# A nanobody against EthD, mutation by mutation

The target is EthD, a protein associated with the degradation of ethyl tert-butyl ether. The nanobody meets it at a site made of helices, neighbouring loops and a little strand.

Target sequence: MAAICIMYPAGAFNLKYFLNNHMPLVQDTWGSEGLESWEAIQLSPGVPYMLQLVLKFEKMQQWDAASTGPNANKVFDDIANFCSVQPEIMRGTIRDSHRTTLKEKKIFGS

Starting nanobody: QVQLQESGGGLVQAGGSLRLSCAASGNTSSIYVLGWYRQAPGKEREFVAAINYFGSTRYADSVKGRFTISRDNAKNTVYLQMNSLKPEDTAVYYCASEDGDYWGQGTQVTVSS

This is the structural model for those sequences.
Amino acid sequence: MAAICIMYPAGAFNLKYFLNNHMPLVQDTWGSEGLESWEAIQLSPGVPYMLQLVLKFEKMQQWDAASTGPNANKVFDDIANFCSVQPEIMRGTIRDSHRTTLKEKKIFGS
Amino acid sequence: QVQLQESGGGLVQAGGSLRLSCAASGNTSSIYVLGWYRQAPGKEREFVAAINYFGSTRYADSVKGRFTISRDNAKNTVYLQMNSLKPEDTAVYYCASEDGDYWGQGTQVTVSS
Repeated sequence: MAAICIMYPAGAFNLKYFLNNHMPLVQDTWGSEGLESWEAIQLSPGVPYMLQLVLKFEKMQQWDAASTGPNANKVFDDIANFCSVQPEIMRGTIRDSHRTTLKEKKIFGS
Repeated sequence: QVQLQESGGGLVQAGGSLRLSCAASGNTSSIYVLGWYRQAPGKEREFVAAINYFGSTRYADSVKGRFTISRDNAKNTVYLQMNSLKPEDTAVYYCASEDGDYWGQGTQVTVSS
């Protein structure tokens, strides 16, 4: 599984537009192109970024095709509507994941 | 409000190399995805390669391993390095935005056998 980490710099950033307009555009454009899930993470103060978007694709080749393919310019052109600076994009392969399950309580004595 | 200008075409022998350039001018801050297309006489225009501002690339199967697209964002210029050229690569090569809104005038590439 591929993860695409998009880092939006701290500064003038329209979070309401991003969540209500940009992310629906991303989903409409890339949802059929292999985009499996995304998370938008508002970062705590003290770092040079205010928001991290993580897009997950089954394979990196799907990201390459989506981000150079039909309507990709429409998604990227929309950045100017919520962020005045170019984001940075980092990509990687998810090697492992785990959700910690609460231990089921053992009540019975023998 | 964006102009694309190709250069670097010419005549080359089969097996040779050429490097095409596409210089973008005007309101270039909104051009994220650029590509190369080609059209041989009597044929439809076909996709060759594309690159986005962030470095992702895509290639037509017919050129994979022989052609390399690259981009210098500081110069607003996209390059196509064409190696191991074949006569069937003969065409007019166009630089264009992905959405088709902006096209260059084309540069002729002729590969002799």

Numbering runs sequentially along each chain, not by an antibody scheme. On the target, the site includes helical W63, D64, A65, S67, T68, A72, N73, F76, D77 and I79, loop residues G69, P70, Q86 and P87, and strand residues I89 and R91.

All structures and binding effects here are a model's educated guesses, not measurements. Each mutant changes the nanobody and is compared with the baseline, the best design so far.

## CDR1 and CDR3 along the helices

V33, in CDR1, packs against target T68, N73 and F76, and makes a backbone hydrogen bond to N73. Is there any binding benefit from V33G?

Prediction: None; it is a large liability. The mutant has no reliable docked position. Glycine probably leaves a hollow against the target and loosens the loop.

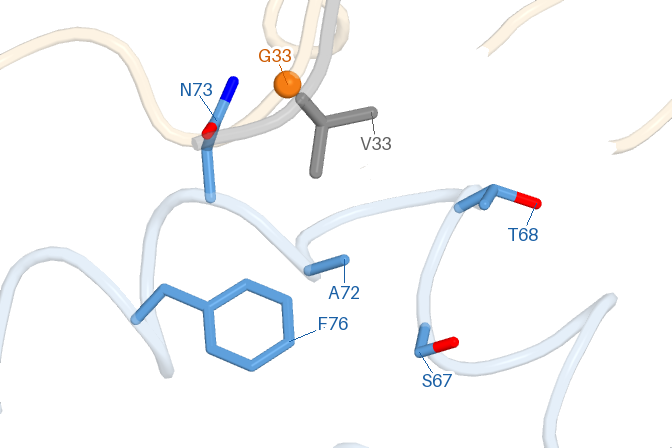
V33G, laid onto the earlier design's pose near target T68, N73 and F76, with the old side chain gray, the new residue orange and the target blue. Only one of the repeated predictions is pictured each time, with dashes for its possible hydrogen bonds; the text counts only contacts that most of the models share.

I31, in CDR1, has no consistent contact with the target. Is complex formation favoured or disfavoured by I31H?

Prediction: Favoured, and I31H enters the baseline. Histidine makes no consistent contact either, and the binder's Y32 loses a backbone hydrogen bond to target N73. The contacts do not explain the gain.

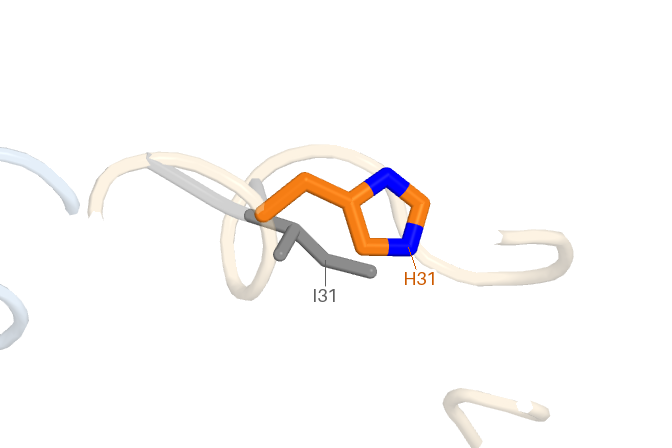
I31H, with no target residue near enough to draw.

E98, in CDR3, rests against target T68 and G69. Would I regret ordering E98R?

Prediction: No, it improves binding and joins I31H in the baseline. Arginine hydrogen-bonds to the backbone of target T68 and lies against G69 and P70, while the binder's R58 gives up its hold on T68. Unlike glutamate, arginine can donate to a backbone carbonyl, which may explain the gain.

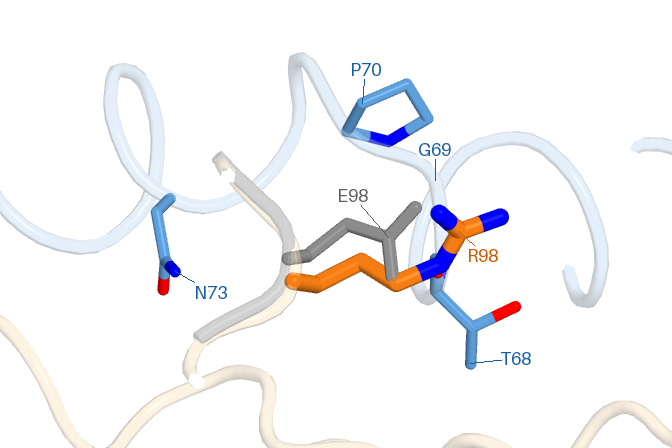
E98R beside target T68, G69, P70 and N73.

Y32, in CDR1, lies against target F76, D77, I79 and Q86 and hydrogen-bonds to Q86. Does Y32D strengthen or weaken the complex?

Prediction: It weakens it greatly. No dependable binding mode emerges. Aspartate lacks the ring's broad surface and would likely put negative charge near target D77.

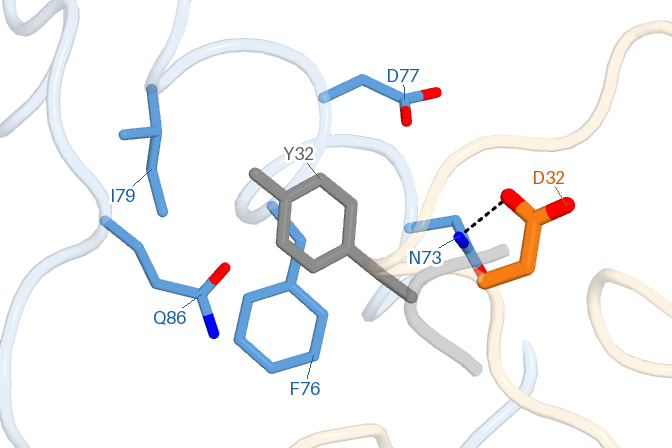
Y32D beside target F76, D77, I79 and Q86.

Does binding gain anything from Y32G, which removes that side chain from the same target patch without adding charge?

Prediction: No, it is a serious liability. Glycine only grazes target N73, F76 and D77. The binder's N52 gains packing on target S67, while its R58 leaves target A65. Since no charge is involved, losing the tyrosine seems costly in itself.

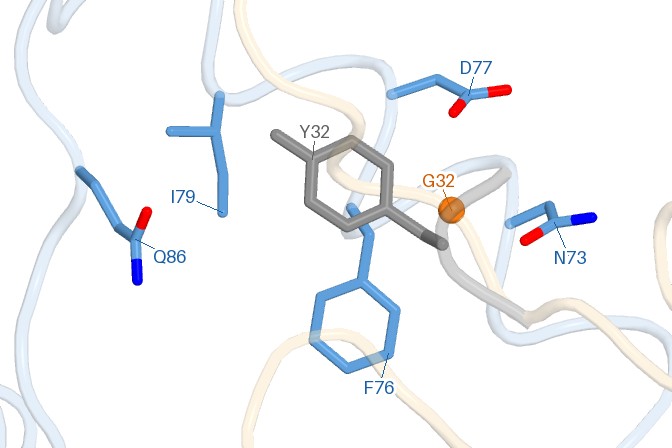
Y32G beside target N73, F76, D77 and Q86.

S29, in CDR1, sits against target D77. Does S29P favour or disfavour the complex?

Prediction: It strongly disfavours it. Proline still touches target D77, and the binder's R98 gains packing on T68, but V33 loses target A72 and F54 loses target P87. Replacing the small polar serine may disturb how the loops sit.

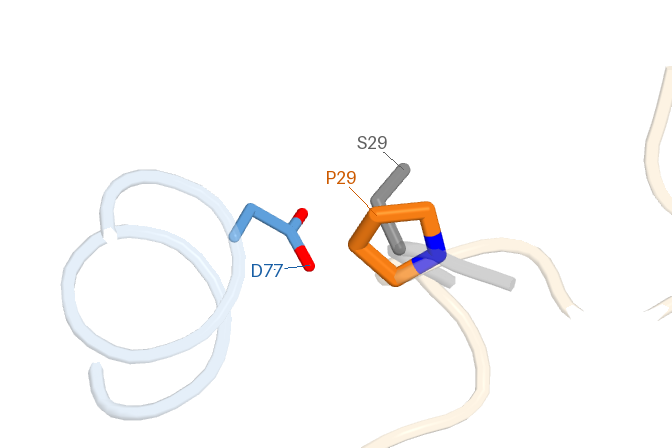
S29P beside target D77.

In the baseline, V33 nestles among target T68, A72, N73 and F76, keeping its backbone bond to N73. Is V33I an order I would regret?

Prediction: Probably; binding gets much worse. The model cannot place the mutant with confidence. Isoleucine adds just one carbon, which suggests the space has little room to spare.

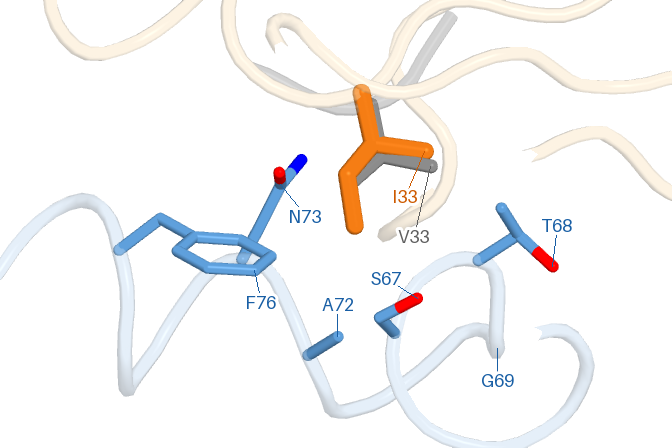
V33I among target T68, A72, N73 and F76.

## Around target R91, P70 and F76

S56, in CDR2, hydrogen-bonds to target W63, D64 and R91 and packs against D64. Is the complex stronger or weaker with S56G?

Prediction: Much weaker. Glycine merely brushes target T68; the binder's R98 gains packing there, and V33 loses target A72. Serine's hydroxyl can both donate and accept hydrogen bonds, so it probably suits this mixed polar cluster.

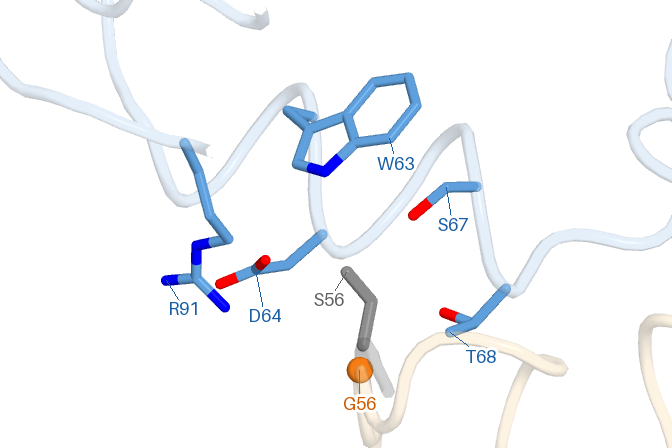
S56G near target W63, D64, T68 and R91.

D99, in CDR3, only skims target P70 and N73. Is there any binding benefit from D99T?

Prediction: None; it is a liability. Threonine skims the same residues, and the binder's V33 loses target A72. These contacts give no clear reason for the decline.

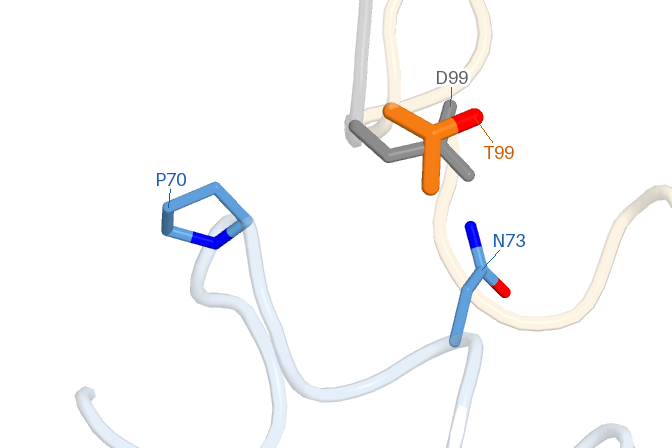
D99T near target P70 and N73.

F54, in CDR2, packs against target F76, P87 and I89. Is complex formation favoured or disfavoured by F54V?

Prediction: Heavily disfavoured. The mutant's placement becomes uncertain. Valine is hydrophobic too, but probably cannot cover this nonpolar patch as the ring does.

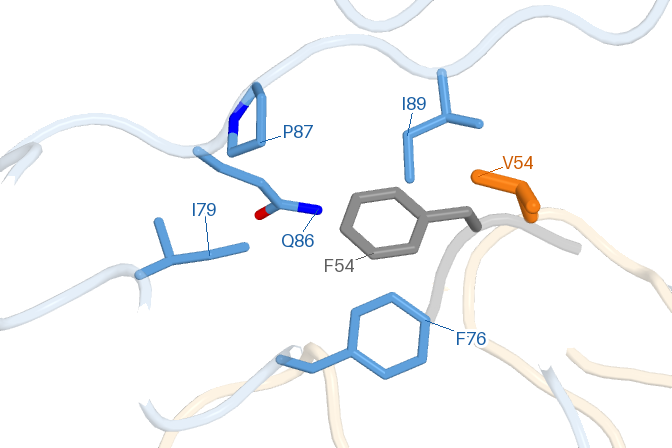
F54V beside target F76, P87 and I89.

Y32 covers target F76, D77, I79 and Q86, with a hydrogen bond to Q86. Would I be sorry to order Y32W?

Prediction: Probably; binding gets worse, though less so than with aspartate or glycine. Tryptophan keeps the packing but not the hydrogen bond, and the binder's V33 loses target A72. An aromatic ring seems to do part of the job, with tyrosine's hydroxyl and size completing the fit.

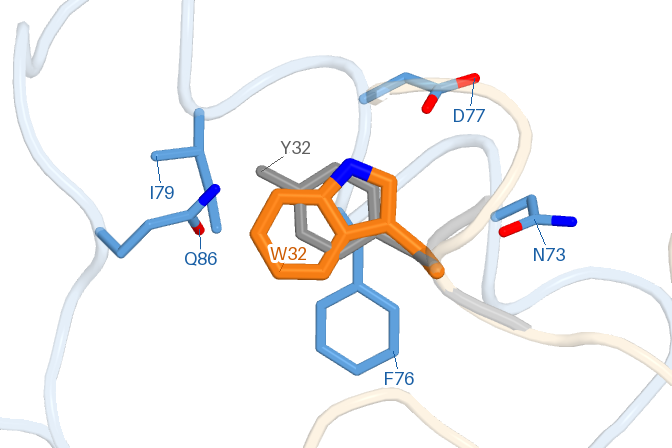
Y32W beside target F76, D77, I79 and Q86.

S56 holds target W63, D64 and R91 through hydrogen bonds. Does S56Y, which carries a hydroxyl on a ring, strengthen or weaken the complex?

Prediction: It weakens it sharply. Tyrosine packs against target W63, I89 and R91, and the binder's Y32 regains its backbone bond to target N73, but the serine's bonds are gone. Taken with glycine, this suggests the site needs a hydroxyl close to the backbone.

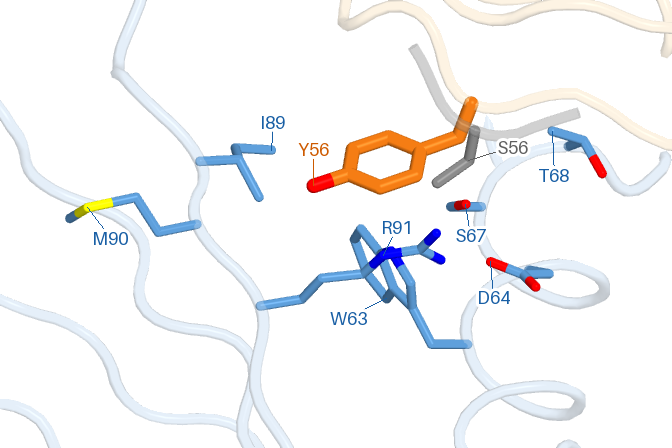
S56Y beside target W63, D64, I89 and R91.

## Across the helix face and its rim

R98 bonds to the backbone of target T68 and lies along G69 and P70. Does R98D offer any binding benefit?

Prediction: No, it is a liability. Aspartate packs against target N73 instead. The binder's R58 recovers its hydrogen bonds to target T68, and D99 settles against target P70, without making up the loss. Both acids trail arginine here, consistent with a preference for a long hydrogen-bond donor.

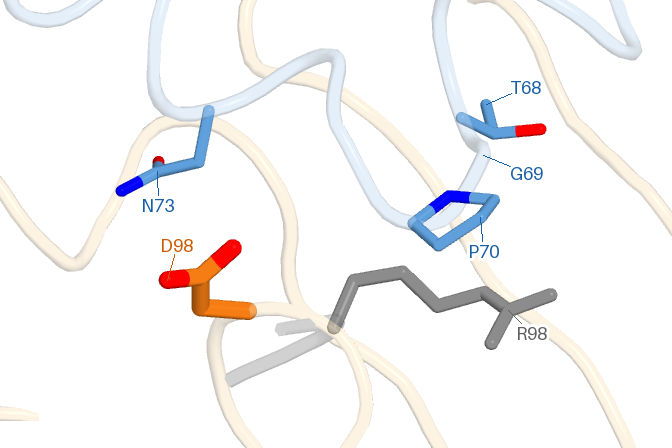
R98D near target T68, G69, P70 and N73.

S30, in CDR1, makes only glancing contact with target N73 and D77. Does S30L favour or disfavour complex formation?

Prediction: It disfavours it. Leucine just reaches target D77, and the binder's V33 loses target A72. The larger nonpolar side chain finds no real packing, though the cause of the loss is unclear.

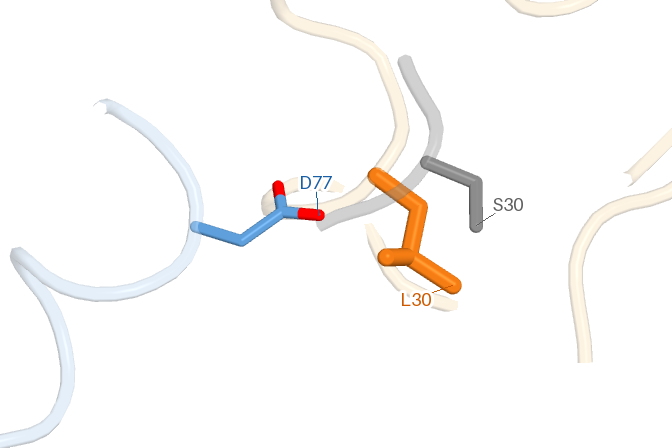
S30L near target D77.

V33 fits among target T68, A72, N73 and F76. Would I regret ordering V33T, with a side chain of nearly the same shape?

Prediction: Probably; binding gets far worse. No trustworthy docking is found. Threonine swaps a methyl for a hydroxyl that may be buried without a partner. With glycine and isoleucine, this points to a need for both valine's size and its nonpolar character.

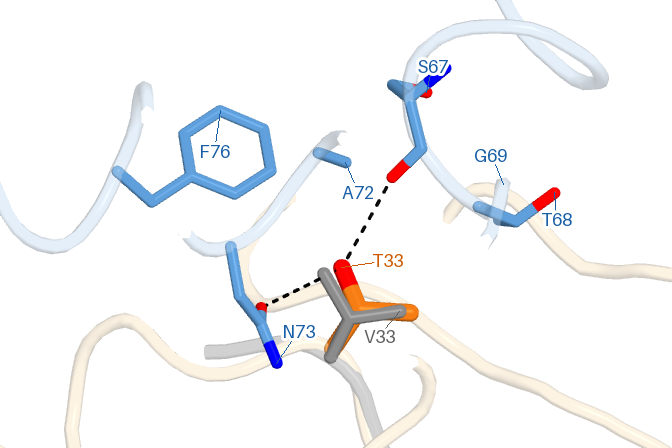
V33T among target T68, A72, N73 and F76.

F54 spans target F76, P87 and I89. Does F54L strengthen or weaken the complex?

Prediction: It weakens it severely. As with valine, the model settles on no convincing arrangement. Hydrophobicity alone appears insufficient, and the ring's flat shape and reach probably matter.

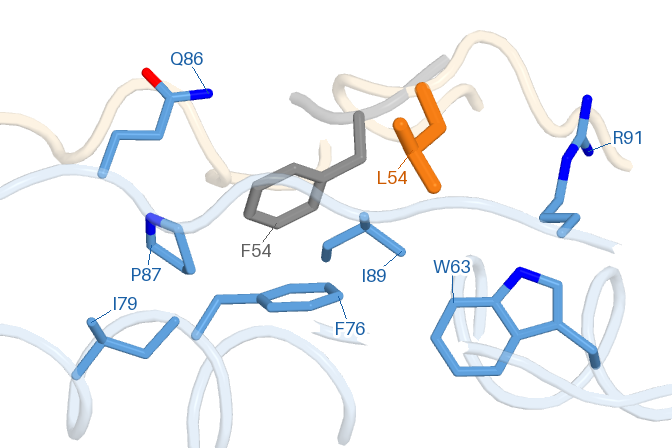
F54L beside target F76, P87 and I89.

## The edges near target A65 and D77

R58, in CDR2, packs against only target A65 in the baseline. Is there any binding benefit from R58N?

Prediction: Yes, a benefit, and R58N joins the baseline. Asparagine lightly touches target D64, A65 and T68, so no firm new contact explains the gain. With the binder's R98 now bonded to T68, a second long, positive side chain nearby may be a burden.

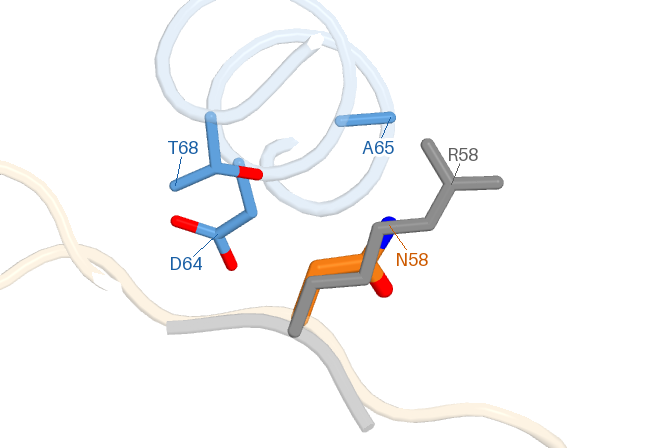
R58N near target D64, A65 and T68.

S29 still rests against target D77. Is complex formation favoured or disfavoured by S29I?

Prediction: Strongly disfavoured. Isoleucine makes no lasting contact, and the binder's Y32 loses its packing on target F76 and D77 and its bond to Q86. In CDR2, N52 gains packing on target S67 and F76, and Y53 on F76. As with proline, replacing serine appears to disturb the fit well beyond this position.

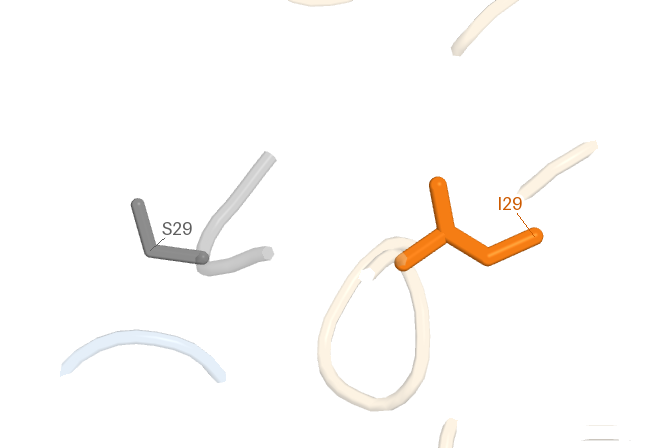
S29I, with the old binder laid onto the new pose and no target residue near enough to draw.

Y32 packs against target F76, D77 and Q86 and hydrogen-bonds to Q86. Is Y32R something I would regret ordering?

Prediction: Probably; binding gets much worse. Arginine forms a salt bridge with target D77 and packs against N73. The binder's H31 takes over contact with target F76 and bonds to Q86, while V33 loses target A72. The charge pair apparently cannot replace the tyrosine's fit.

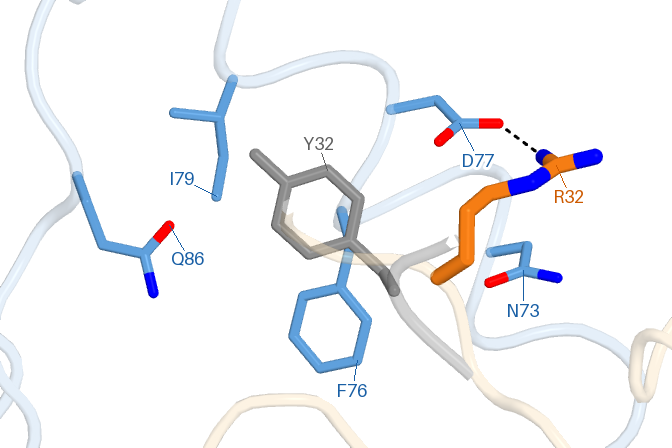
Y32R beside target N73, F76, D77 and Q86.

## The interface as a whole

The best design carries I31H, E98R and R58N. It is predicted to bind far better than the starting nanobody, and its interface is modelled with confidence.

Final nanobody: QVQLQESGGGLVQAGGSLRLSCAASGNTSSHYVLGWYRQAPGKEREFVAAINYFGSTNYADSVKGRFTISRDNAKNTVYLQMNSLKPEDTAVYYCASRDGDYWGQGTQVTVSS

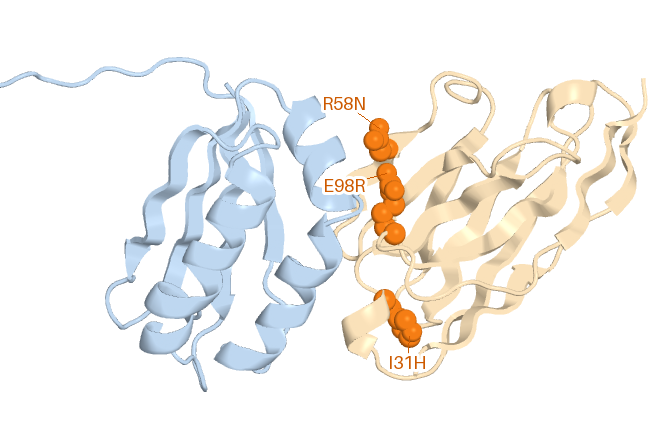
The whole final complex, with the target pale blue, the binder pale orange and the side chains that differ from the start as orange spheres.

The predictions favour a core built around target F76. Binder position 32 wants tyrosine, for its ring and its bond to target Q86. Position 33 wants valine against target T68, A72, N73 and F76, and position 54 wants phenylalanine over target F76, P87 and I89.

Around this core, they favour serine at binder position 56 for target W63, D64 and R91, and arginine at 98 for the target's T68 backbone. The binder's N52 bonds to target S67 and its Y53 packs against target Q86, but neither is tested by mutation. At the binder's margins, H31 and N58 are favoured despite little contact, and S29, S30 and D99 are best kept.

The predictions argue against acids at binder position 98, proline or bulky nonpolar residues in place of the CDR1 serines, and trading a fitted ring for a salt bridge. Even conservative swaps at binder positions 32, 33 and 54 are expected to cost binding.